The target is a calponin-homology (CH) domain-containing protein.

Target sequence: MRVHKISNVNKALHYITSKGVKLVSIGAEEIVDGNAKMTLGMIWTIILRFAIQDISVEETSAKEGLLLWCQRKTAPYKNVNIQNFHISWKDGLGFCALIHRHRPELIDYGKLRKDDPMTNLNTAFDVAEKYLDIPKMLDAEDIVSTLRPDEKAIMTYVSCYYHAFSGKQKVQYHSVTTRPSQASRK

Starting binder: MTREEAIERFNELMDKLALEEDPEIHIARGLLIILFRQFEAAGDLKKMEALVNIMSVFVRMQEAKRQ

The two are predicted to dock like this:
Amino acid sequence: MRVHKISNVNKALHYITSKGVKLVSIGAEEIVDGNAKMTLGMIWTIILRFAIQDISVEETSAKEGLLLWCQRKTAPYKNVNIQNFHISWKDGLGFCALIHRHRPELIDYGKLRKDDPMTNLNTAFDVAEKYLDIPKMLDAEDIVSTLRPDEKAIMTYVSCYYHAFSGKQKVQYHSVTTRPSQASRK
Amino acid sequence: MTREEAIERFNELMDKLALEEDPEIHIARGLLIILFRQFEAAGDLKKMEALVNIMSVFVRMQEAKRQ
């Protein structure tokens, strides 16, 4: 059992170093022997790469592109100001605004209050799970109680919104480019 | 979810990841197995559920690419 666990971790460490990532002080035995924080960090590093590898929004960095996408989609929402993938998300309005921007029927955004982050976060998480098929990956209590929520976890969760909405963008009935009777639909 | 439901979902998702050819996916699968069993032994249902949900997203990303 332990020998198989160490073998699997060694394969992971070898692959990661072959990709040029330096793993300075982590051995397979340390991971197998219960350093769950380091193990989870490696998992997030791998998964996040797959989650954002296809994001290209005028930027060379997938992280910067995802941030720009969030900023553009939430621009109409005056009580939302996304600047990062941690503190900016604590009040939950960023998640609600992303949902409302693309599926306005799913959230009554006007009733949300910035000073009630638990309601905002849980509303977004419940709606995303039920209607967007995005599993709950974040815990509202952890986000509210943590000064700086985990950036990789938030980025991964936000990337699920990006993928759900970028491939399924809702068609608008009015166009900004043409006369009403000749409006282009996309 | 219940402890039993989390274990069942974990096994289902691990079986789906076993079908992948990409070696990086197999590395992530191995790390997920190690971590899930550590949380299972500790009785930490909240962390088990979190891993299942993370794995669900990962599996769906890979399934979407096969379309």
């Amino acid at each position: 059992m332990r020998v198989h666990k160490i073998s699997n971790v060694n394969k992971a460490l070898h692959y990661i170093t072959s990709k040029g990532v330096k793993l300075v002080s982590i051995g397979a035995e340390e991971i197998v022997d219960g350093n769950a924080k380091m193990t989870l960090g490696m998992i997030w590093t791998i998964i996040l790469r797959f989650a954002i590898q296809d994001i290209s929004v005028e930027e060379t960095s997938a992280k910067e592109g995802l941030l720009l996408w969030c900023q553009r989609k939430t621009a109409p929402y005056k009580n939302v100001n996304i600047q990062n993938f941690h503190i900016s998300w604590k009040d939950g309005l960023g998640f609600c605004a992303l949902i409302h921007r693309h599926r306005p029927e799913l959230i009554d955004y006007g009733k949300l209050r910035k000073d009630d982050p638990m309601t905002n976060l849980n509303t977004a998480f419940d709606v995303a799970e039920k209607y967007l098929d995005i599993p709950k990956m974040l815990d509202a209590e952890d986000i509210v109680s943590t000064l700086r929520p985990d950036e990789k976890a938030i980025m991964t969760y936000v990337s699920c919104y990006y993928h759900a909405f970028s491939g399924k963008q809702k068609v608008q009935y009015h166009s900004v480019t043409t006369r009403p009777s000749q409006a282009s639909r996309k | 979810m219940t402890r039993e439901e989390a274990i069942e979902r974990f096994n289902e998702l691990m079986d789906k990841l076993a079908l992948e050819e990409d070696p990086e996916i197999h590395i992530a699968r191995g790390l997920l197995i190690i971590l899930f069993r550590q949380f299972e032994a500790a009785g930490d249902l909240k962390k088990m559920e979190a891993l299942v949900n993370i794995m669900s997203v990962f599996v769906r990303m890979q399934e979407a690419k096969r379309q």

Every structure and effect on binding described here is a prediction, presumably reasonable but computed rather than measured.

The first mutant changes N to V at position 53, in the binder's third helix. N53 rests against the target's P135 and K136 and hydrogen bonds to the K136 backbone. Predicted affinity decreases. The mutant cannot be placed reliably on the target, so the cause is uncertain, though a branched valine may fit poorly against this loop.

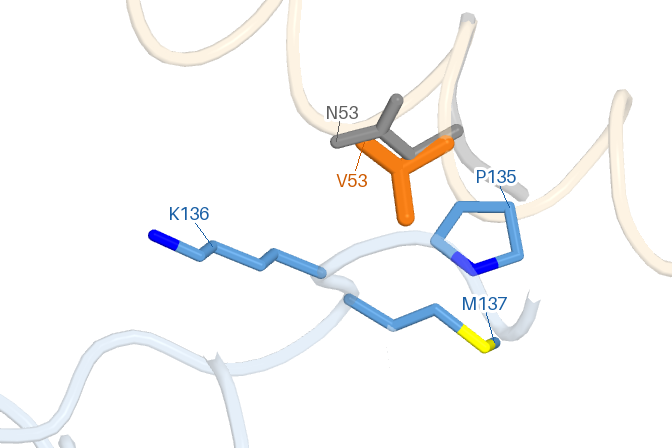
N to V at position 53, overlaid on the earlier pose, with the old side chain in gray, the new one in orange and target P135, K136 and M137 in blue. These views use one predicted model apiece and draw its polar contacts as dashes; some don't hold up in repeat predictions, and the text doesn't count them.

K to L at position 46, in the same helix, replaces a lysine that forms a salt bridge with target D139. The result is a decrease in predicted affinity. No dependable binding position emerges, but leucine cannot pair with an acid, which may explain the loss.

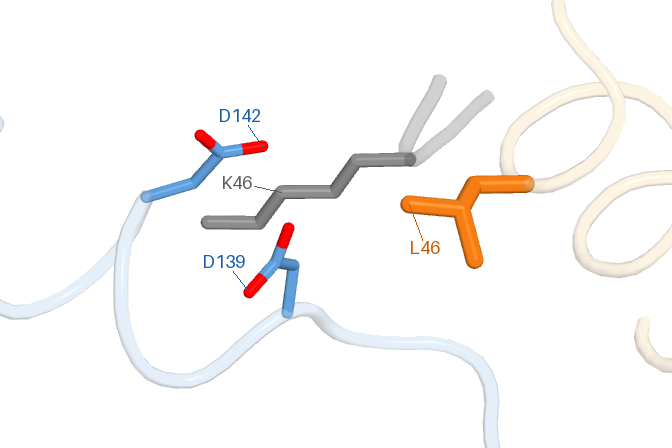
K to L at position 46, beside target D139 and D142.

Two changes come together in the second helix: P to A at position 23 and L to V at position 31. P23 only grazes target Y15, while L31 lies against target M42 and I43. Predicted affinity decreases for the pair. The modelled complex is too uncertain to show why, and neither change can be blamed alone.

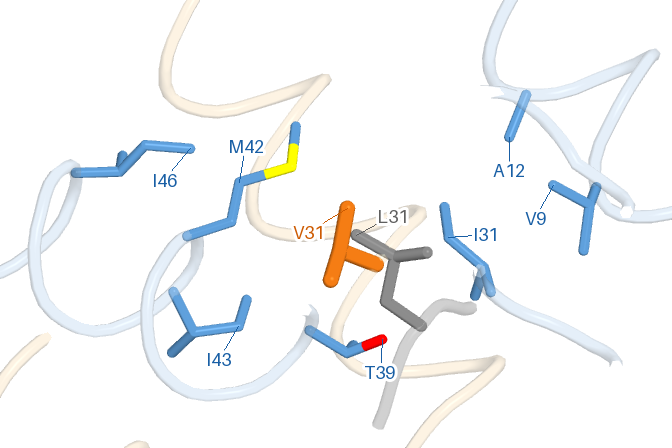
L to V at position 31, among target I31, T39, M42 and I43.

The next mutant combines K to H at position 46 with V to L at position 57. K46 pairs with target D139, and V57 nestles among target P135, M137 and C160. This combination decreases predicted affinity and leaves the binder's placement unclear. A mostly uncharged histidine may weaken the salt bridge, or the larger leucine may crowd its neighbours.

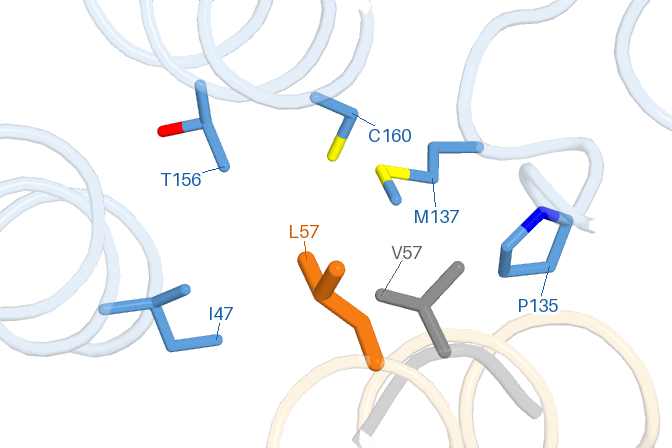
V to L at position 57, with target P135, M137 and C160.

Q to T at position 38 accompanies R to H at position 60. Q38 touches target G34, while R60 contacts target P135 and holds D133 through a salt bridge and a backbone hydrogen bond. Predicted affinity decreases, with no trustworthy contacts to inspect. Histidine probably lacks the reach and charge to hold D133, although threonine could also contribute.

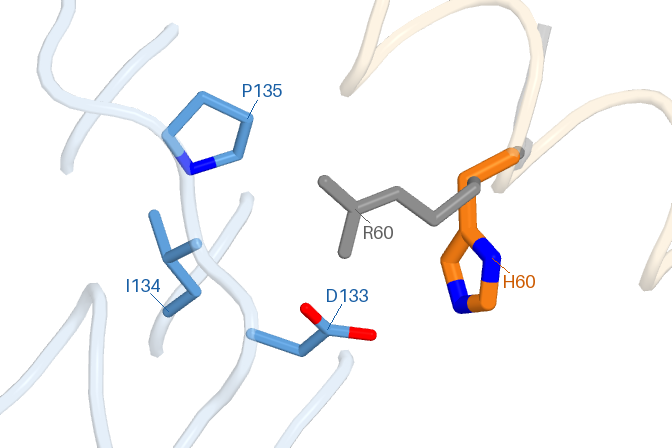
R to H at position 60, overlaid on the earlier pose near target D133, I134 and P135.

M to Q at position 61 alters a third-helix residue that leans on target A51. There is a decrease in predicted affinity. The mutant's arrangement on the target is unresolved, but a polar amide plausibly suits this nonpolar spot less well than methionine.

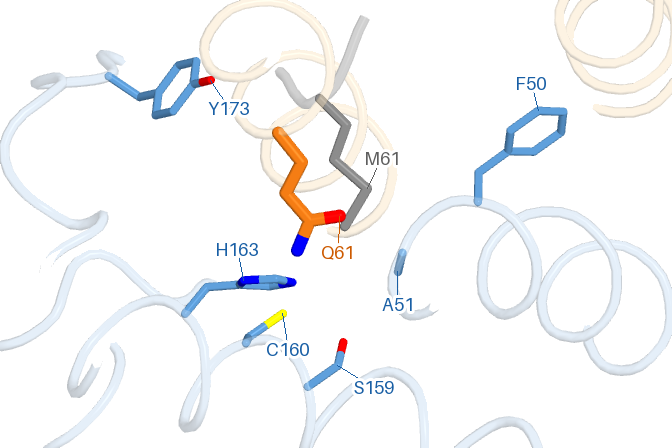
M to Q at position 61, near target F50, A51 and C160.

Another mutant carries L to A at position 35 and K to R at position 46. L35 sits among A36, T39, L40 and I43 on a target helix, and K46 pairs with target D139. Predicted affinity decreases, so the starting binder remains the running best. The new contacts are uncertain. Since arginine keeps the charge, losing leucine's bulk seems the likelier cause, though the changes are not tested separately.

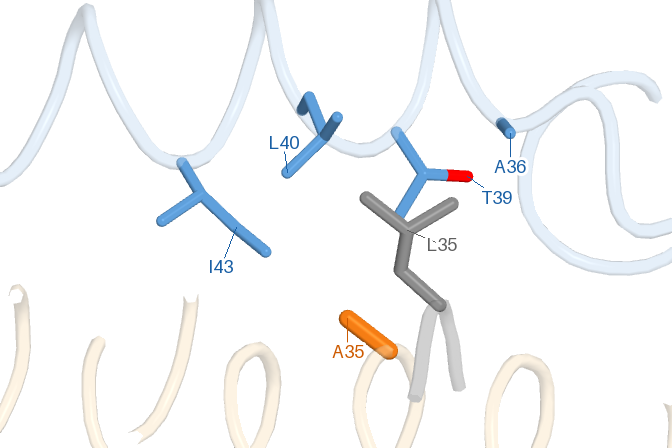
L to A at position 35, facing target A36, T39, L40 and I43.

A to R at position 50 replaces a third-helix alanine that has no consistent contact with the target. Predicted affinity increases greatly, and this mutant becomes the running best. R50 lies against target M137 and forms a salt bridge with D142. Elsewhere, binder I27 gains contact with target I46 and binder I54 with M137, while binder R60 leaves P135. Arginine probably spans a gap that alanine cannot, offering its hydrocarbon stem to the methionine and its charged tip to the acid.

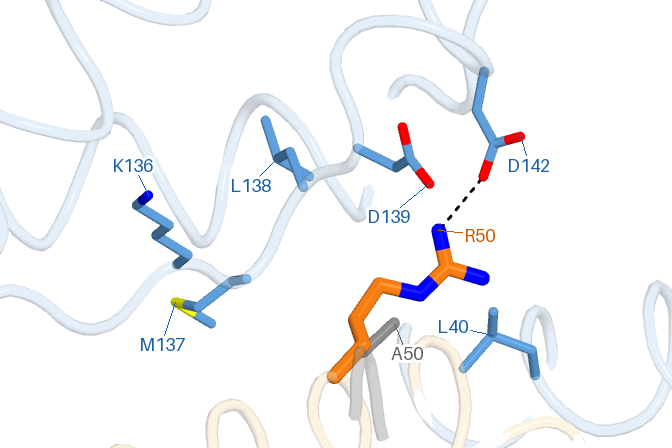
A to R at position 50, with target M137, D139 and D142.

With R50 in place, I to Q at position 34 joins N to A at position 53. I34 touches target K5, and N53 meets target P135 and K136, hydrogen bonding to the latter's backbone. The pair increases predicted affinity, and both changes enter the running best. Q34 rests on target I31 and hydrogen bonds to its backbone, while A53 fits against target P135, K136 and M137. Binder L31 also reaches target I31, binder Q38 bonds to the backbone of target G34, and binder K46 pairs with target E141. The new hydrogen bonds, a closer fit around alanine, or both may outweigh the bond given up.

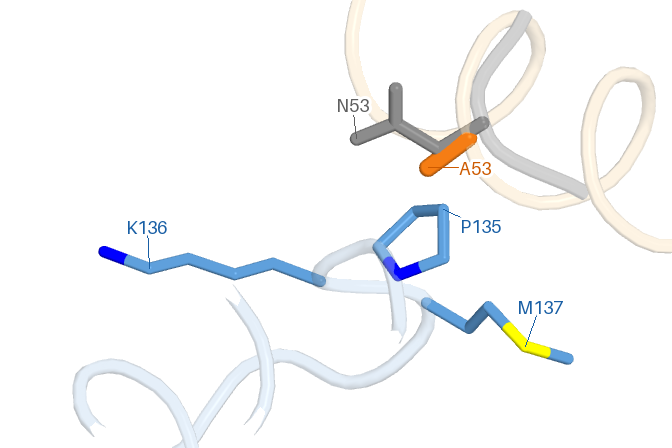
N to A at position 53, beside target P135, K136 and M137.

Q to H at position 38 replaces the glutamine that now touches target G34 and bonds to its backbone. Predicted affinity is essentially unchanged, and the running best keeps Q38. Histidine retains the contact without the hydrogen bond, suggesting that this bond adds little.

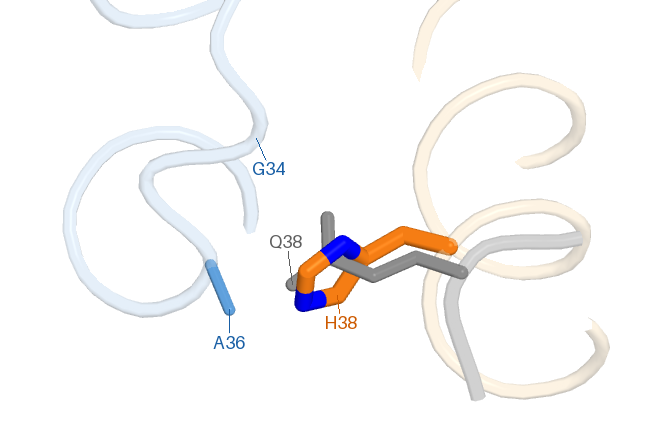
Q to H at position 38, near target G34 and A36.

Next come I to E at position 27 and R to K at position 50. I27 contacts target A12, Y15, I16 and I46, while R50 pairs with target D142 and bonds to the M137 backbone. A large decrease in predicted affinity follows. The binder shifts, leaving E27 touching only I46 and K50 only M137. Binder P23 loses target Y15, binder L31 loses target I31, and binder Q34 loses its hydrogen bond. A charge in a hydrophobic patch is probably costly, and lysine may not reproduce arginine's polar contacts, but the two effects cannot be separated.

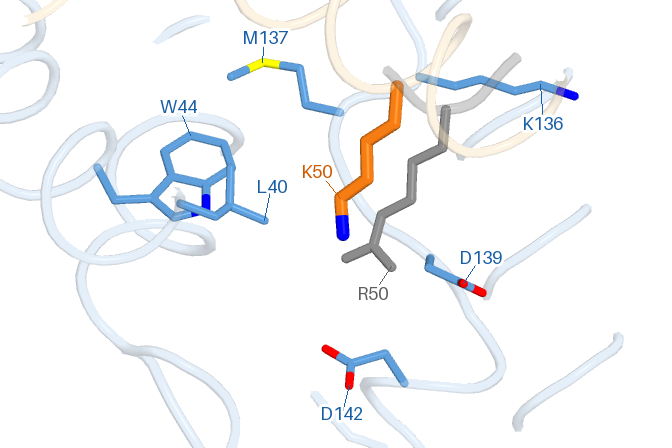
R to K at position 50, with target M137, D139 and D142.

R to L at position 60 replaces the arginine that forms a salt bridge and a backbone hydrogen bond with target D133. Predicted affinity decreases sharply. Leucine touches target P135 instead. Binder D22 gains target F50, but binder L31 and V57 lose target I31 and C160, respectively. As the earlier histidine mutant also suggests, this site appears to need a long, positive side chain that can engage D133.

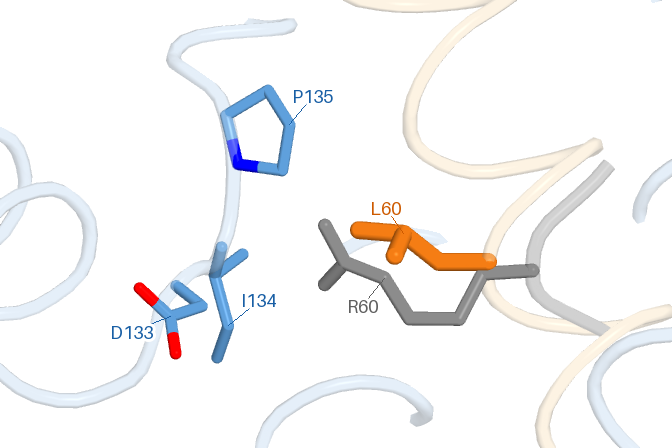
R to L at position 60, beside target D133, I134 and P135.

L to W at position 35 is paired with F to M at position 58. L35 sits against target A36, T39 and L40, and F58 against target I47 and F50. Together they greatly decrease predicted affinity, and no reliable complex is obtained. Tryptophan may be too bulky for its site, or methionine may cover the target less well than an aromatic ring.

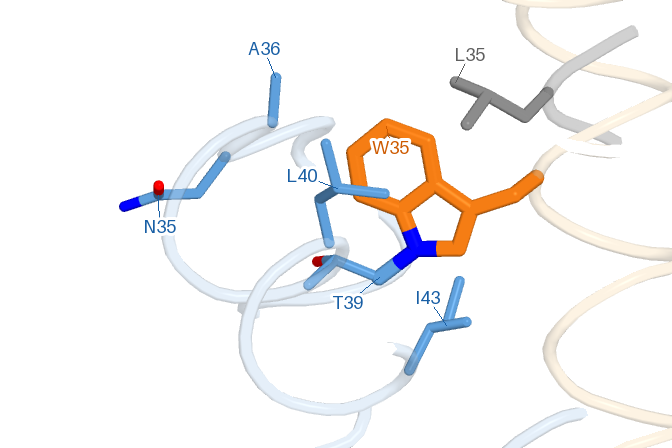
L to W at position 35, among target A36, T39, L40 and I43.

L to A at position 32 shortens a second-helix side chain that rests on target I43. Predicted affinity increases, making this the running best. A32 only brushes I43, and binder Q62 gains contact with target F50. Binder L31 and Q34 no longer pack against target I31, nor binder A53 against M137. These contacts do not readily explain the gain, though a smaller residue may let the helices settle more comfortably.

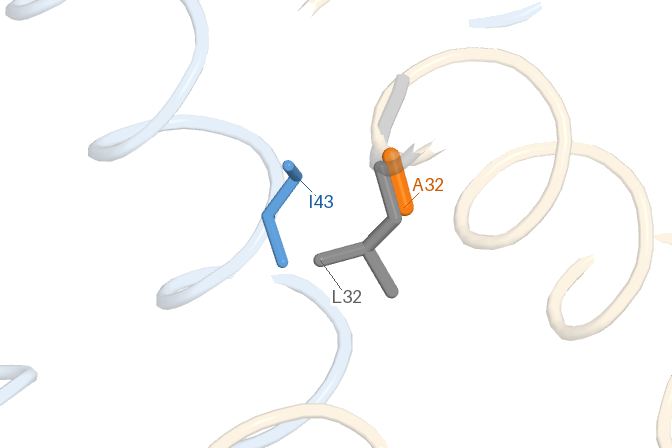
L to A at position 32, next to target I43.

On that background, L to A at position 31 trims a leucine touching target T39, M42 and I43. Predicted affinity holds about steady, and the running best keeps L31. Alanine reaches only I43, and binder E24 loses contact with target F50. The leucine's extra packing seems dispensable here.

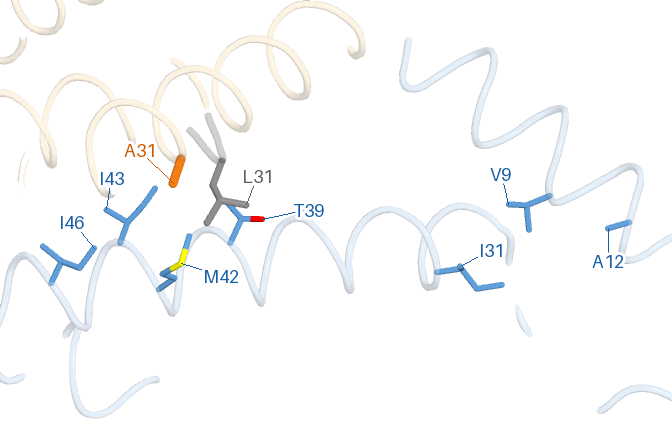
L to A at position 31, with target T39, M42 and I43.

The best design overall carries L to A at position 32, I to Q at position 34, A to R at position 50 and N to A at position 53. Its predicted affinity is far higher than the starting binder's, and its interface is modelled with confidence.

Final binder: MTREEAIERFNELMDKLALEEDPEIHIARGLAIQLFRQFEAAGDLKKMERLVAIMSVFVRMQEAKRQ

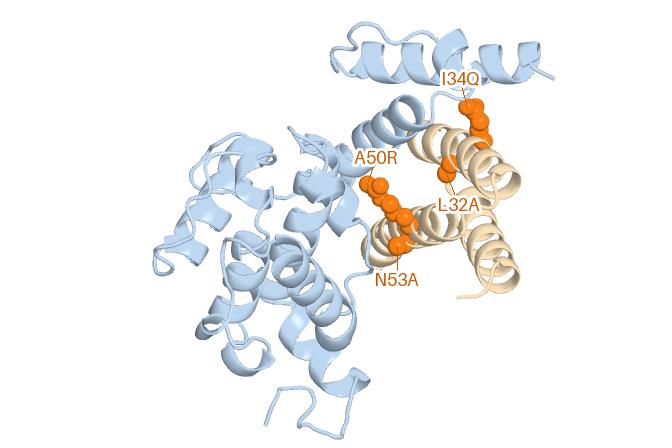
The final complex, with the target in pale blue, the binder in pale orange and the side chains that differ from the start as orange spheres.

Against this target, the predictions favor two binder helices that cover the hydrophobic surface around target I43, I46, I47 and F50, with arginines reaching toward the stretch from D133 to D142. The clearest evidence is for binder R50, near M137 and D142, and binder R60, paired with D133. Among the binder's nonpolar residues, methionine is preferred to glutamine at 61. I27, L35, V57 and F58 also look worth keeping, although their evidence comes from paired changes.

Alanine is favored at binder position 32, as is glutamine at 34 together with alanine at 53, while position 31 tolerates alanine and 38 tolerates histidine. The predictions argue against leucine in place of the positive residues at 46 and 60, and against valine at 53. More tentatively, they disfavor an acid at 27, lysine at 50, and a much smaller or larger side chain at 35.